# Tuning a nanobody against the copper chaperone PCu(A)C

The target was the copper chaperone PCu(A)C from Chloroflexota: MKRTVILLLSVMFLLGACGNKEGMEVSDIWARTSTQGTNSAVYFVIQNHTGMTDELIGAASDSAEAVEIHESRMEGDVMTMSRVSSVVLDPAAKVEFTPGGLHIMLVNLKQDLKAGDEIQVTLQFKNSPDITLTATAREATEMNMNN

The starting nanobody, numbered sequentially rather than by an antibody scheme, was: QVQLVESGGGPVEAGGSLRLSCAASGRTFEVKAMAWFRQAPGKEREFLSVLFVTTELPSIADSVKGRFTMSRDPAKITVYLQMNGLKPEDTAVYYCAASKSGTLKLSVIEEEMDDWGQGTQVTVSS

Here is the predicted structure of the unmutated complex.
């Protein structure tokens, strides 16, 4: 009984998009659809309500062989997509993980990720507790197709 | 190593449209970027477009901007080249290429590619 109640409370804090204004608030979390054995990405918005500078230092998910933080940029005629070791989260900062920018890369998916599928993603911080969230898979929207 | 297979080429009349596909197989999790090129008879291979496979932001060559668009399949490592308003000068072998590099300098983009497809012929008649 007591174990079950504790687990349910912990799951409740970890299952939804966090509307909590006292900690790390994560909203609009979704994953791009993709095929087993390929890479995919997770996107979201994160805002640091802790009042102290923190860093996103990693992520985890059982849906992939590895999970990495990546950033895409275009500067002049050079395109880059590289792994970053951390993302600084200043107090009240709102940081967007979007196609063409920061993203959580799911390396080598263990199973197909189809529209509507749900995966668990754990975000790991330097100074804050881990946050486990449910990301729903969607097809990426067309953007900059005719730039 | 990644294998790339282009399809969707063929004859088309001027003003028409074609959609090319490139399917990747093998160690596709190593692929960071996919690109389209073409080679017209007697000419050097020409860059057309490139994207990182986990983003949806293609870079498209000025010579075809507004007529060609690049996209990928939401569910698999397959990229497309939608070609509209085709002209006889678009006649070429069209190649798909893939790169494991996370840094791509567009001015030397052909040298950044690690794997190439065999190509698909597009022939635009007047």
């Amino acid at each position: 009984m007591k174990r079950t109640v504790i687990l349910l409370l912990s799951v409740m804090f970890l299952l939804g998009a966090c509307g909590n204004k006292e900690g790390m608030e994560v909203s609009d979390i979704w994953a791009r659809t993709s095929t087993q054995g390929t890479n995919s990405a997770v996107y979201f918005v994160i805002q640091n309500h802790t009042g102290m500078t923190d860093e996103l230092i990693g992520a985890a998910s059982d849906s992939a062989e590895a999970v990495e933080i990546h950033e895409s940029r275009m500067e002049g005629d050079v395109m880059t997509m590289s792994r970053v070791s951390s993302v600084v989260l200043d107090p009240a900062a709102k940081v967007e993980f979007t196609p063409g920018g920061l993203h959580i890369m799911l390396v080598n998916l263990k199973q197909d990720l189809k529209a509507g599928d749900e995966i668990q993603v754990t975000l790991q911080f330097k100074n804050s507790p881990d946050i486990t969230l449910t990301a729903t898979a969607r097809e990426a929207t067309e953007m900059n197709m005719n730039n | 190593q990644v294998q790339l297979v282009e399809s969707g080429g063929g004859p088309v009349e001027a003003g028409g449209s074609l959609r090319l596909s490139c399917a990747a197989s093998g160690r596709t999790f190593e692929v960071k970027a996919m690109a389209w090129f073409r080679q017209a008879p007697g000419k050097e291979r020409e860059f057309l477009s490139v994207l990182f496979v986990t983003t949806e932001l293609p870079s498209i060559a000025d010579s075809v901007k507004g007529r060609f668009t690049m996209s990928r399949d939401p569910a698999k490592i397959t990229v497309y080249l939608q070609m509209n308003g085709l002209k006889p000068e678009d006649t070429a072998v069209y190649y798909c290429a893939a790169s494991k590099s996370g840094t791509l300098k567009l001015s030397v983009i052909e040298e950044e590619m690690d794997d190439w497809g065999q190509g698909t012929q597009v022939t635009v008649s007047s």

All structures and binding effects below came from computation, not from experiment.

## Mutant 1: L104R

The L104R variant's predicted engagement with the target faded sharply. In the binder's CDR3 loop, Leu104 had formed a backbone-to-backbone hydrogen bond with Met79, on a strand of the target. With arginine there, no reliable bound structure emerged. Arginine has the same backbone groups, so the trouble probably lay in bringing a long, charged side chain to a methionine-rich surface. The starting design remained the current lead.

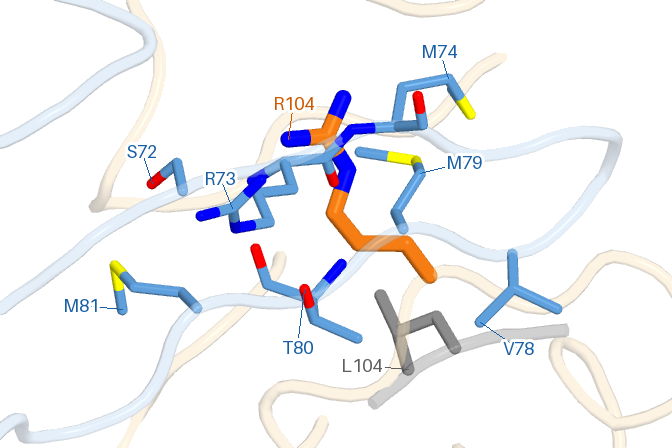
L104R laid onto the earlier design's pose, with the old side chain in gray, the new one in orange and target residues, including Met74, Met79 and Met81, in blue. Here and below, any dashes link polar atoms that lie close in one sampled model; the text follows the consensus of the predictions, so the two can differ.

## Mutant 2: V53A, G102A and L104E

Predicted affinity for the V53A, G102A and L104E variant went down steeply. Val53 in CDR2 had only grazed the target's Arg32, but Gly102 and Leu104 in CDR3 had paired their backbones with the target's Met81 and Met79. The mutant could not be placed with confidence. A charge at position 104 was again a suspect, although either alanine could have contributed.

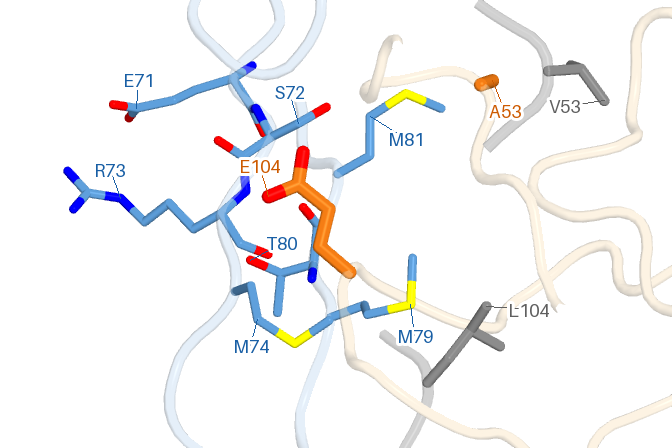
L104E and V53A laid onto the earlier design's pose, with target residues including Met74, Met79 and Met81.

## Mutant 3: T54L, E56D and S107R

With T54L, E56D and S107R, the binder's modelled hold on the target was essentially unchanged. In CDR2, Leu54 lost threonine's hydrogen bond to the target's His103 but added packing against its Asn39 and Ser40. Asp56 formed a salt bridge with the target's Arg32, while Arg107 in CDR3 replaced serine's hydrogen bonding to the target's Asp77 with a salt bridge. The binder's Lys105 and Leu106 lost some packing, which may have offset those gains. None of the substitutions was kept.

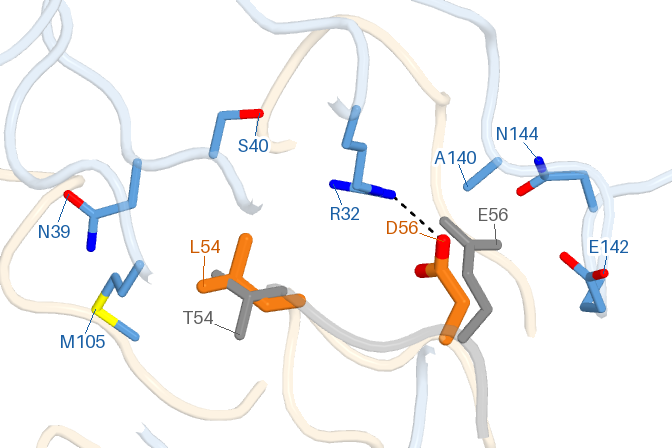
T54L and E56D, with target residues including Arg32, Asn39, Ser40 and Met105.

## Mutant 4: L106W

The L106W variant's engagement with the target was predicted to fade dramatically. Leu106 in CDR3 had rested against the target's Asp77 and Met79 and hydrogen-bonded to the Asp77 backbone. Tryptophan's broad ring may have been a poor fit for that spot, but there was no trustworthy model of the complex to confirm it.

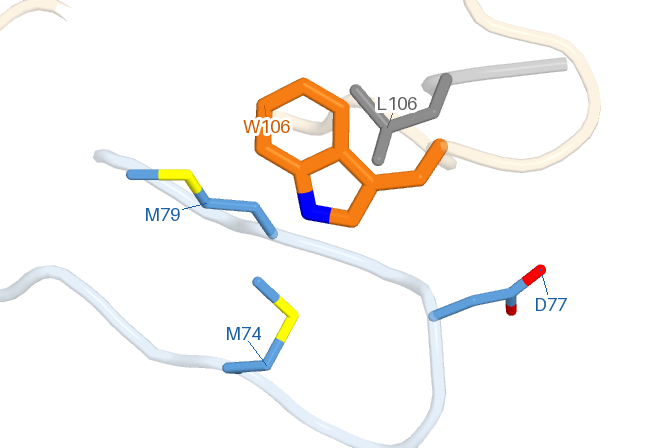
L106W beside the target's Met74, Asp77 and Met79.

## Mutant 5: F29E and K105Y

Predicted affinity for the F29E and K105Y variant fell a long way. The backbone of Phe29 in CDR1 had hydrogen-bonded to the target's Asn39, and Lys105 in CDR3 had lain against the target's Asp77 and Val78. The mutant traded a ring for a charge in one loop and a charge for a ring in the other. Its placement was uncertain, and the loss could not be assigned to either substitution.

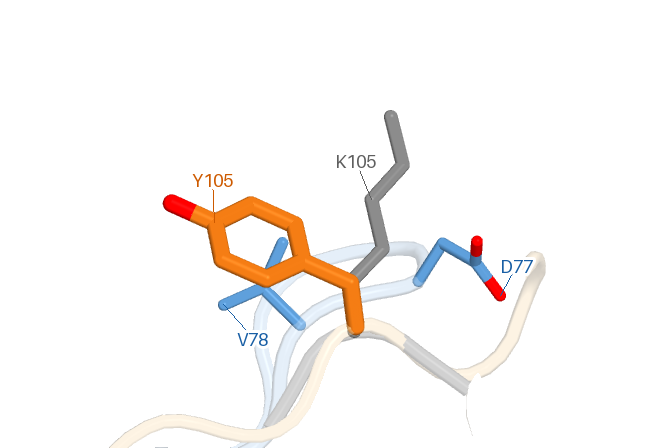
K105Y beside the target's Asp77 and Val78.

## Mutant 6: L106E

With L106E, the binder's predicted hold on the target loosened. No dependable bound arrangement was found, but chemistry suggested a reason. Glutamate would put a negative charge beside the target's Asp77 and remove the nonpolar surface that Leu106 had offered to the target's Met79.

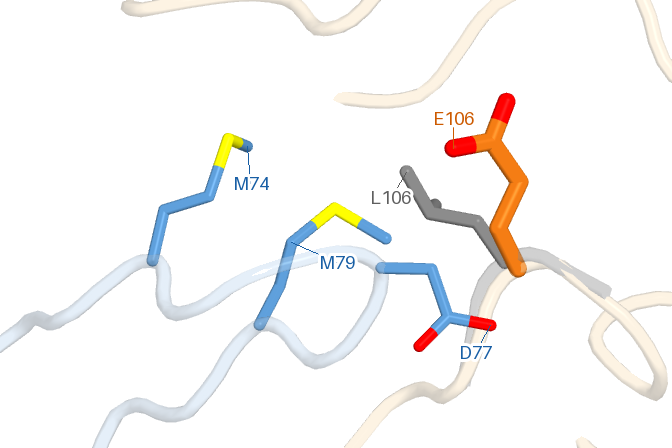
L106E with the target's Met74, Asp77 and Met79.

## Mutant 7: T54G

The T54G variant's computed engagement with the target weakened greatly. Thr54 in CDR2 had hydrogen-bonded to the target's Tyr43 through its backbone, bonded to the target's His103 and packed against its Met105. Glycine left the binding mode unresolved. Removing the side chain plausibly opened a gap and made the loop more flexible.

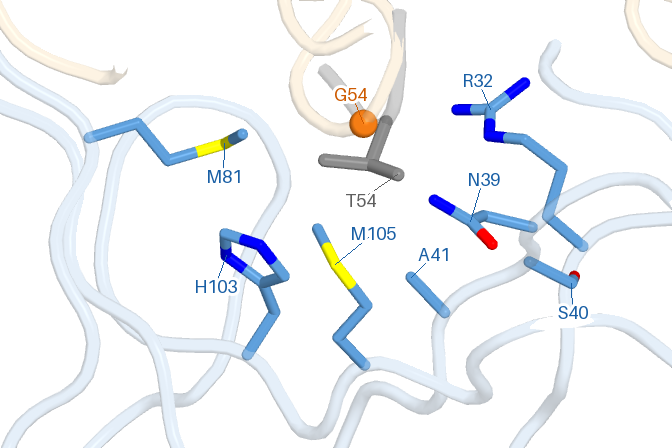
T54G among target residues including Asn39, His103 and Met105.

## Mutant 8: T54V

Predicted affinity for the T54V variant went up. Valine has nearly the shape of threonine, with a methyl group in place of the hydroxyl. It stayed against the target's Met105, while the hydrogen bonds to the target's Tyr43 and His103 disappeared. An improvement despite those losses suggested that nonpolar filling mattered more here than the hydroxyl did. This mutant became the current lead.

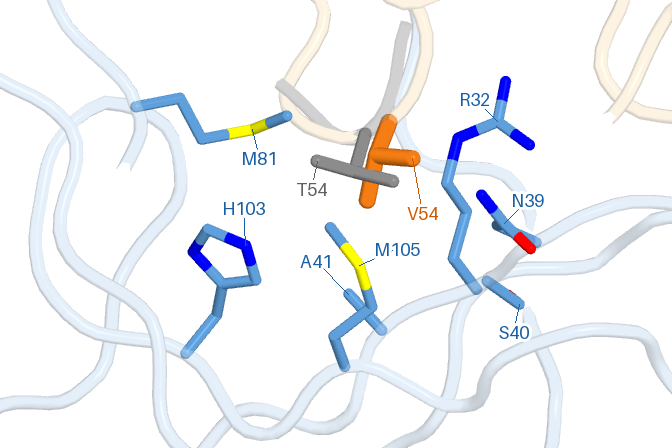
T54V among target residues including Met81, His103 and Met105.

## Mutant 9: L57M and P58Q

With L57M and P58Q, the binder's modelled hold on the target tightened. Leu57 in CDR2 had leaned on the target's Gly100, whereas the longer, more flexible Met57 lay along the target's Ser72, Arg73 and Met74. Pro58 had made no lasting contact, and Gln58 only brushed the target's Met74 and Met79. Either the new packing or the release of proline's backbone constraint could have helped. Both substitutions were carried forward.

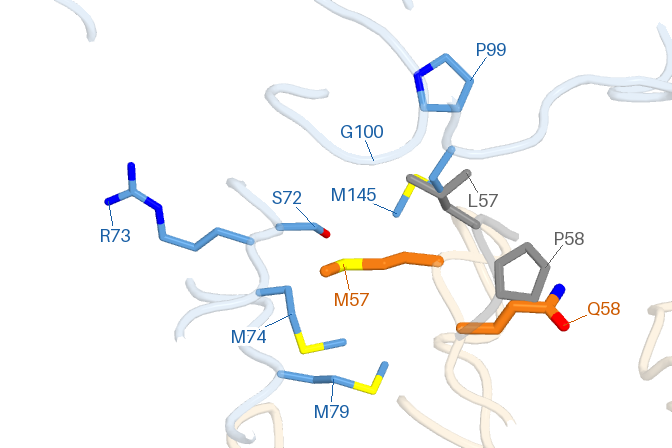
L57M and P58Q, with target residues including Ser72, Arg73, Met74 and Gly100.

## Mutant 10: V53P

The V53P variant's predicted engagement with the target intensified. Neither valine nor proline at this CDR2 position touched the target consistently, and the differences appeared elsewhere. The binder's Thr28 and Phe29 gained hydrogen bonds to the backbone of the target's Gly37, and Val54 recovered the backbone bond to the target's Tyr43. Framework residue Ala75 lost its bond to the target's Thr35. Proline may have acted indirectly, by fixing the loop in a useful shape. It joined the current lead.

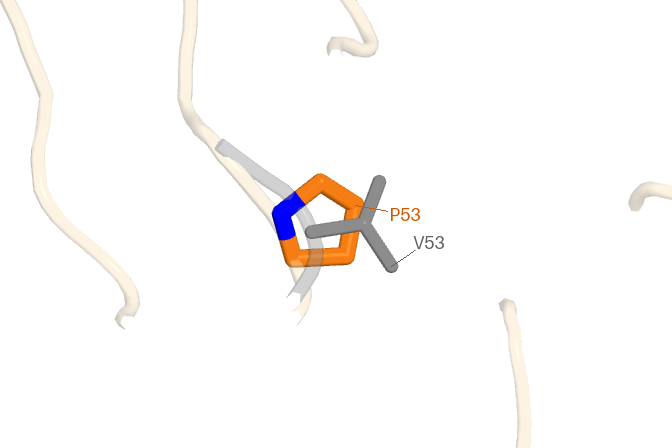
V53P, with no target residue near enough to be drawn.

## Mutant 11: T28L, L104I and K105R

Predicted affinity for the T28L, L104I and K105R variant rose. In CDR1, Leu28 exchanged threonine's hydrogen bond to the target's Gly37 for packing against its Thr38. In CDR3, Ile104 preserved the backbone pairing with the target's Met79, and Arg105 stayed against the target's Val78 without lysine's contact with Asp77. The new nonpolar contact and isoleucine's preference for strand geometry were both plausible benefits, though their effects could not be separated. All three substitutions were kept.

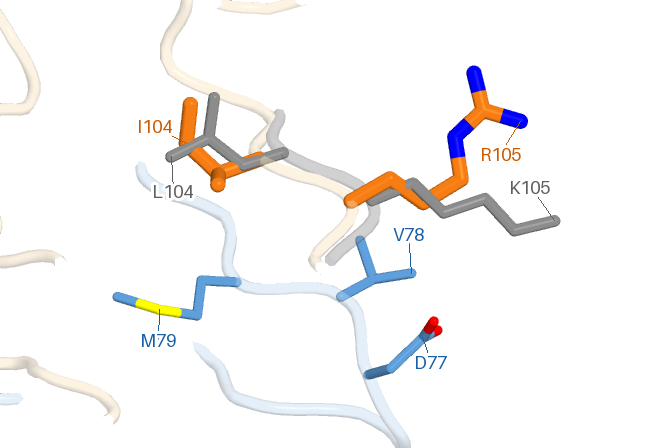
L104I and K105R along the target's Asp77, Val78 and Met79.

## Mutant 12: L28N

With L28N, the binder's computed hold on the target slackened. Leu28 had packed against the target's Thr38, but asparagine only skimmed that residue and neighbouring Gly37. The two side chains are similar in size, so this loop of the target seemed to prefer a nonpolar partner, perhaps for the methyl group of Thr38. The current lead kept its leucine.

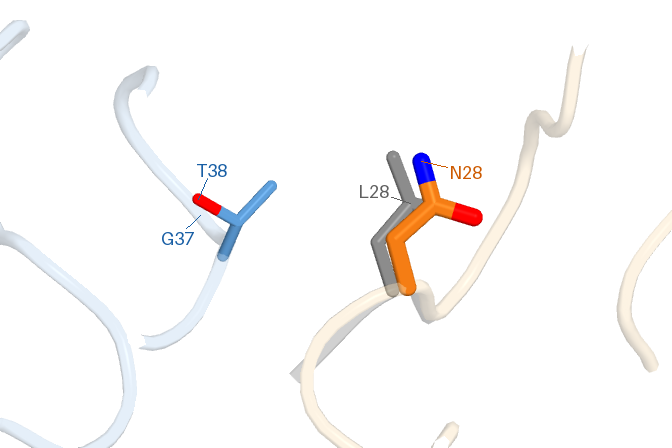
L28N beside the target's Gly37 and Thr38.

## Mutant 13: V54N and I104L

The V54N and I104L variant's engagement with the target was predicted to fade. Asn54 retained valine's backbone hydrogen bonds to the target's Arg32 and Tyr43 but lost the packing against its Asn39. Returning the binder's position 104 to leucine left the backbone bond to the target's Met79 intact. The contacts pointed toward the polar residue at position 54, although the loss of isoleucine could also have mattered.

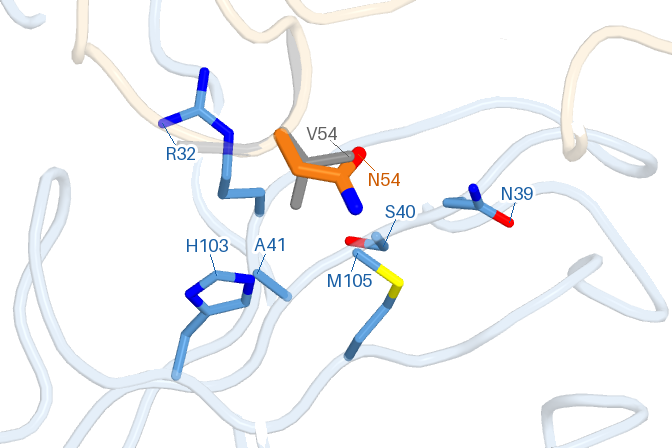
V54N among target residues including Arg32, Asn39 and Met105.

## Mutant 14: F29W, P53E and S107N

Predicted affinity for the F29W, P53E and S107N variant stayed about the same. The binder's Trp29 packed against the target's Val107 and Asn108 but gave up phenylalanine's contacts with Gly37 and Thr38. Glu53 formed a salt bridge with the target's Arg32, while Asn107 lost serine's hydrogen bonding to the target's Asp77. Packing also shifted across CDR2. Gains and losses apparently cancelled, and the current lead was retained.

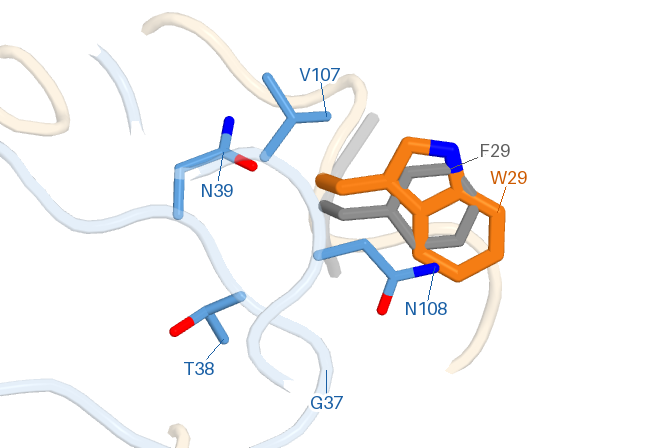
F29W with the target's Gly37, Thr38, Asn39, Val107 and Asn108.

## Mutant 15: F29P

With F29P, the binder's predicted hold on the target loosened. Pro29 still touched the target's Gly37, Asn39 and Asn108, but it lost phenylalanine's packing against Thr38 and the backbone hydrogen bond with Gly37. Proline has neither an aromatic ring nor an amide hydrogen to donate, which could account for those losses.

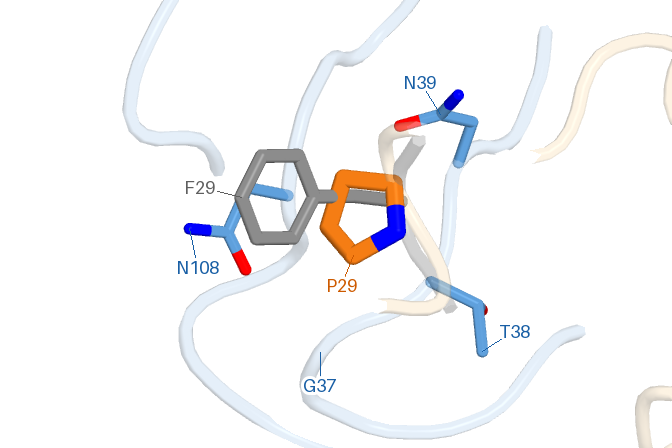
F29P beside the target's Gly37, Thr38, Asn39 and Asn108.

## Mutant 16: Q58S, G102W and R105V

The Q58S, G102W and R105V variant's modelled engagement with the target weakened. Ser58 lost glutamine's contact with the target's Asn144, while Val105 still met the target's Val78. Trp102 kept the backbone pairing with the target's Met81 and added packing against its His70, Met81 and Met105. However, the binder's Lys32 came away from Met81, and Val54, now touching Met81, lost its bond to the target's Tyr43. The large ring may have displaced useful contacts, but it was not tested alone.

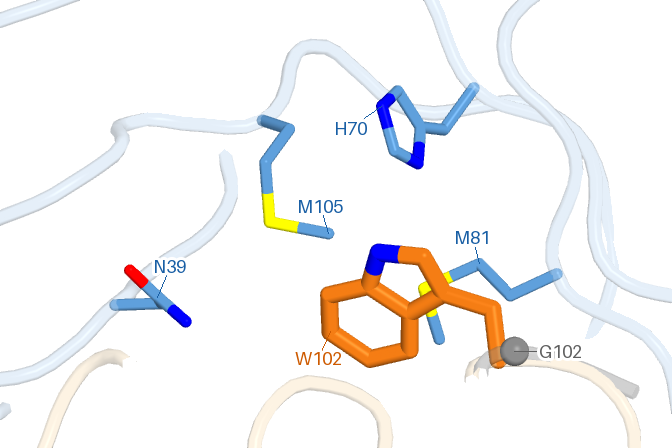
G102W with the target's Asn39, His70, Met81 and Met105.

## Mutant 17: L106W

Predicted affinity for the L106W variant, this time built on the updated lead, went down. Trp106 kept leucine's contacts with the target's Asp77 and also reached its Met74, Met145 and Asn147. CDR2 gained some contacts too, but the binder's Val50, Phe52 and Thr55 lost their packing against the target's Met79, Thr80 and His103, respectively. Much of the new contact involved the target's C-terminal tail, which may have been a poor exchange for packing against its strands.

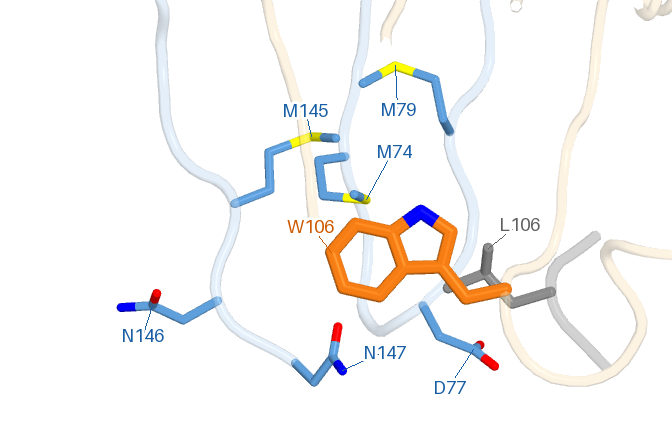
L106W with target residues including Met74, Asp77, Met145 and Asn147.

## Mutant 18: F29S

With F29S, the binder's hold on the target was predicted to loosen. Ser29 preserved the backbone hydrogen bonds to the target's Gly37 and Asn39 and still touched its Asn108, but no longer packed against Thr38. Because the backbone bonds survived, the decline suggested that the phenylalanine ring itself contributed. The substitution was not kept.

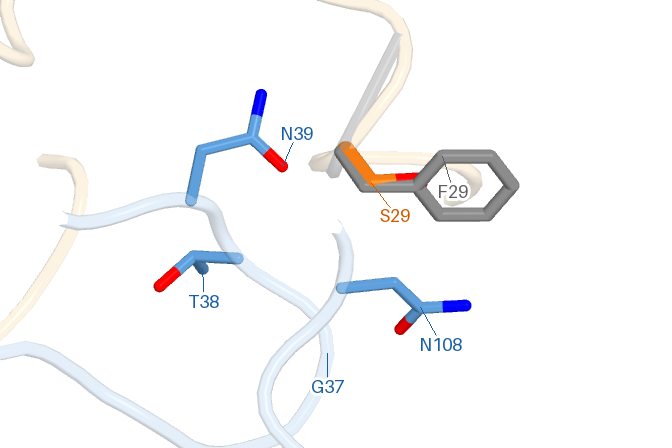
F29S beside the target's Gly37, Thr38, Asn39 and Asn108.

## The final design

The best design was mutant 11, which carried T28L, V53P, T54V, L57M, P58Q, L104I and K105R. It was predicted to bind far better than the starting nanobody, and its interface was modelled with confidence.

Its sequence was: QVQLVESGGGPVEAGGSLRLSCAASGRLFEVKAMAWFRQAPGKEREFLSVLFPVTEMQSIADSVKGRFTMSRDPAKITVYLQMNGLKPEDTAVYYCAASKSGTIRLSVIEEEMDDWGQGTQVTVSS

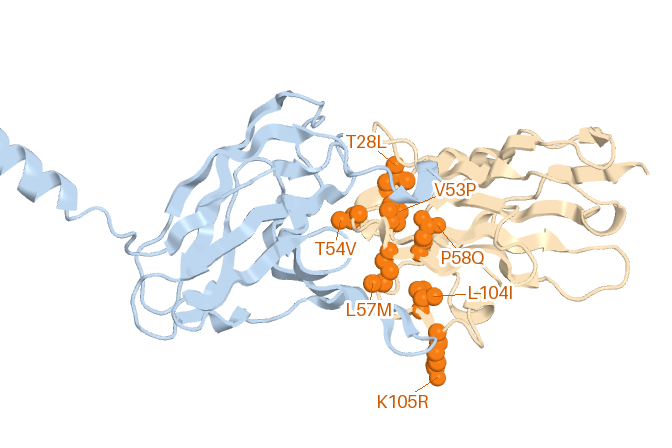
The whole final complex, with the target in pale blue, the binder in pale orange and the side chains that differ from the start as orange spheres.

## What this target wants from a binder

The predictions favored a CDR3 that ran alongside the target from Asp77 to Met81, pairing backbones through binder positions 102, 104 and 106. The best combination had glycine at 102, isoleucine at 104 and leucine at 106, with Ser107 hydrogen-bonding to the target's Asp77. The binder's Lys32, Val50 and Phe52 covered the methionines of the same strand.

In CDR2, they favored proline at 53, probably for loop shape, and a compact nonpolar valine at 54. Met57 and Gln58 helped as a pair, and Glu56 supplied a negative partner for the target's Arg32. In CDR1, the target's loop from Gly37 to Asn39 was best served by a nonpolar leucine at 28 and an aromatic ring at 29.

The predictions argued against charge at binder position 104, glutamate or tryptophan at 106, glycine at 54, asparagine at 28, and proline or serine at 29. Asparagine at 54 and larger residues at 102 also looked unfavorable, though they were tried only alongside other substitutions. Mutants with added salt bridges or tryptophans brought no net predicted gain, so the favored route was to preserve the backbone pairing and refine the fit around it with medium-sized, mostly nonpolar side chains.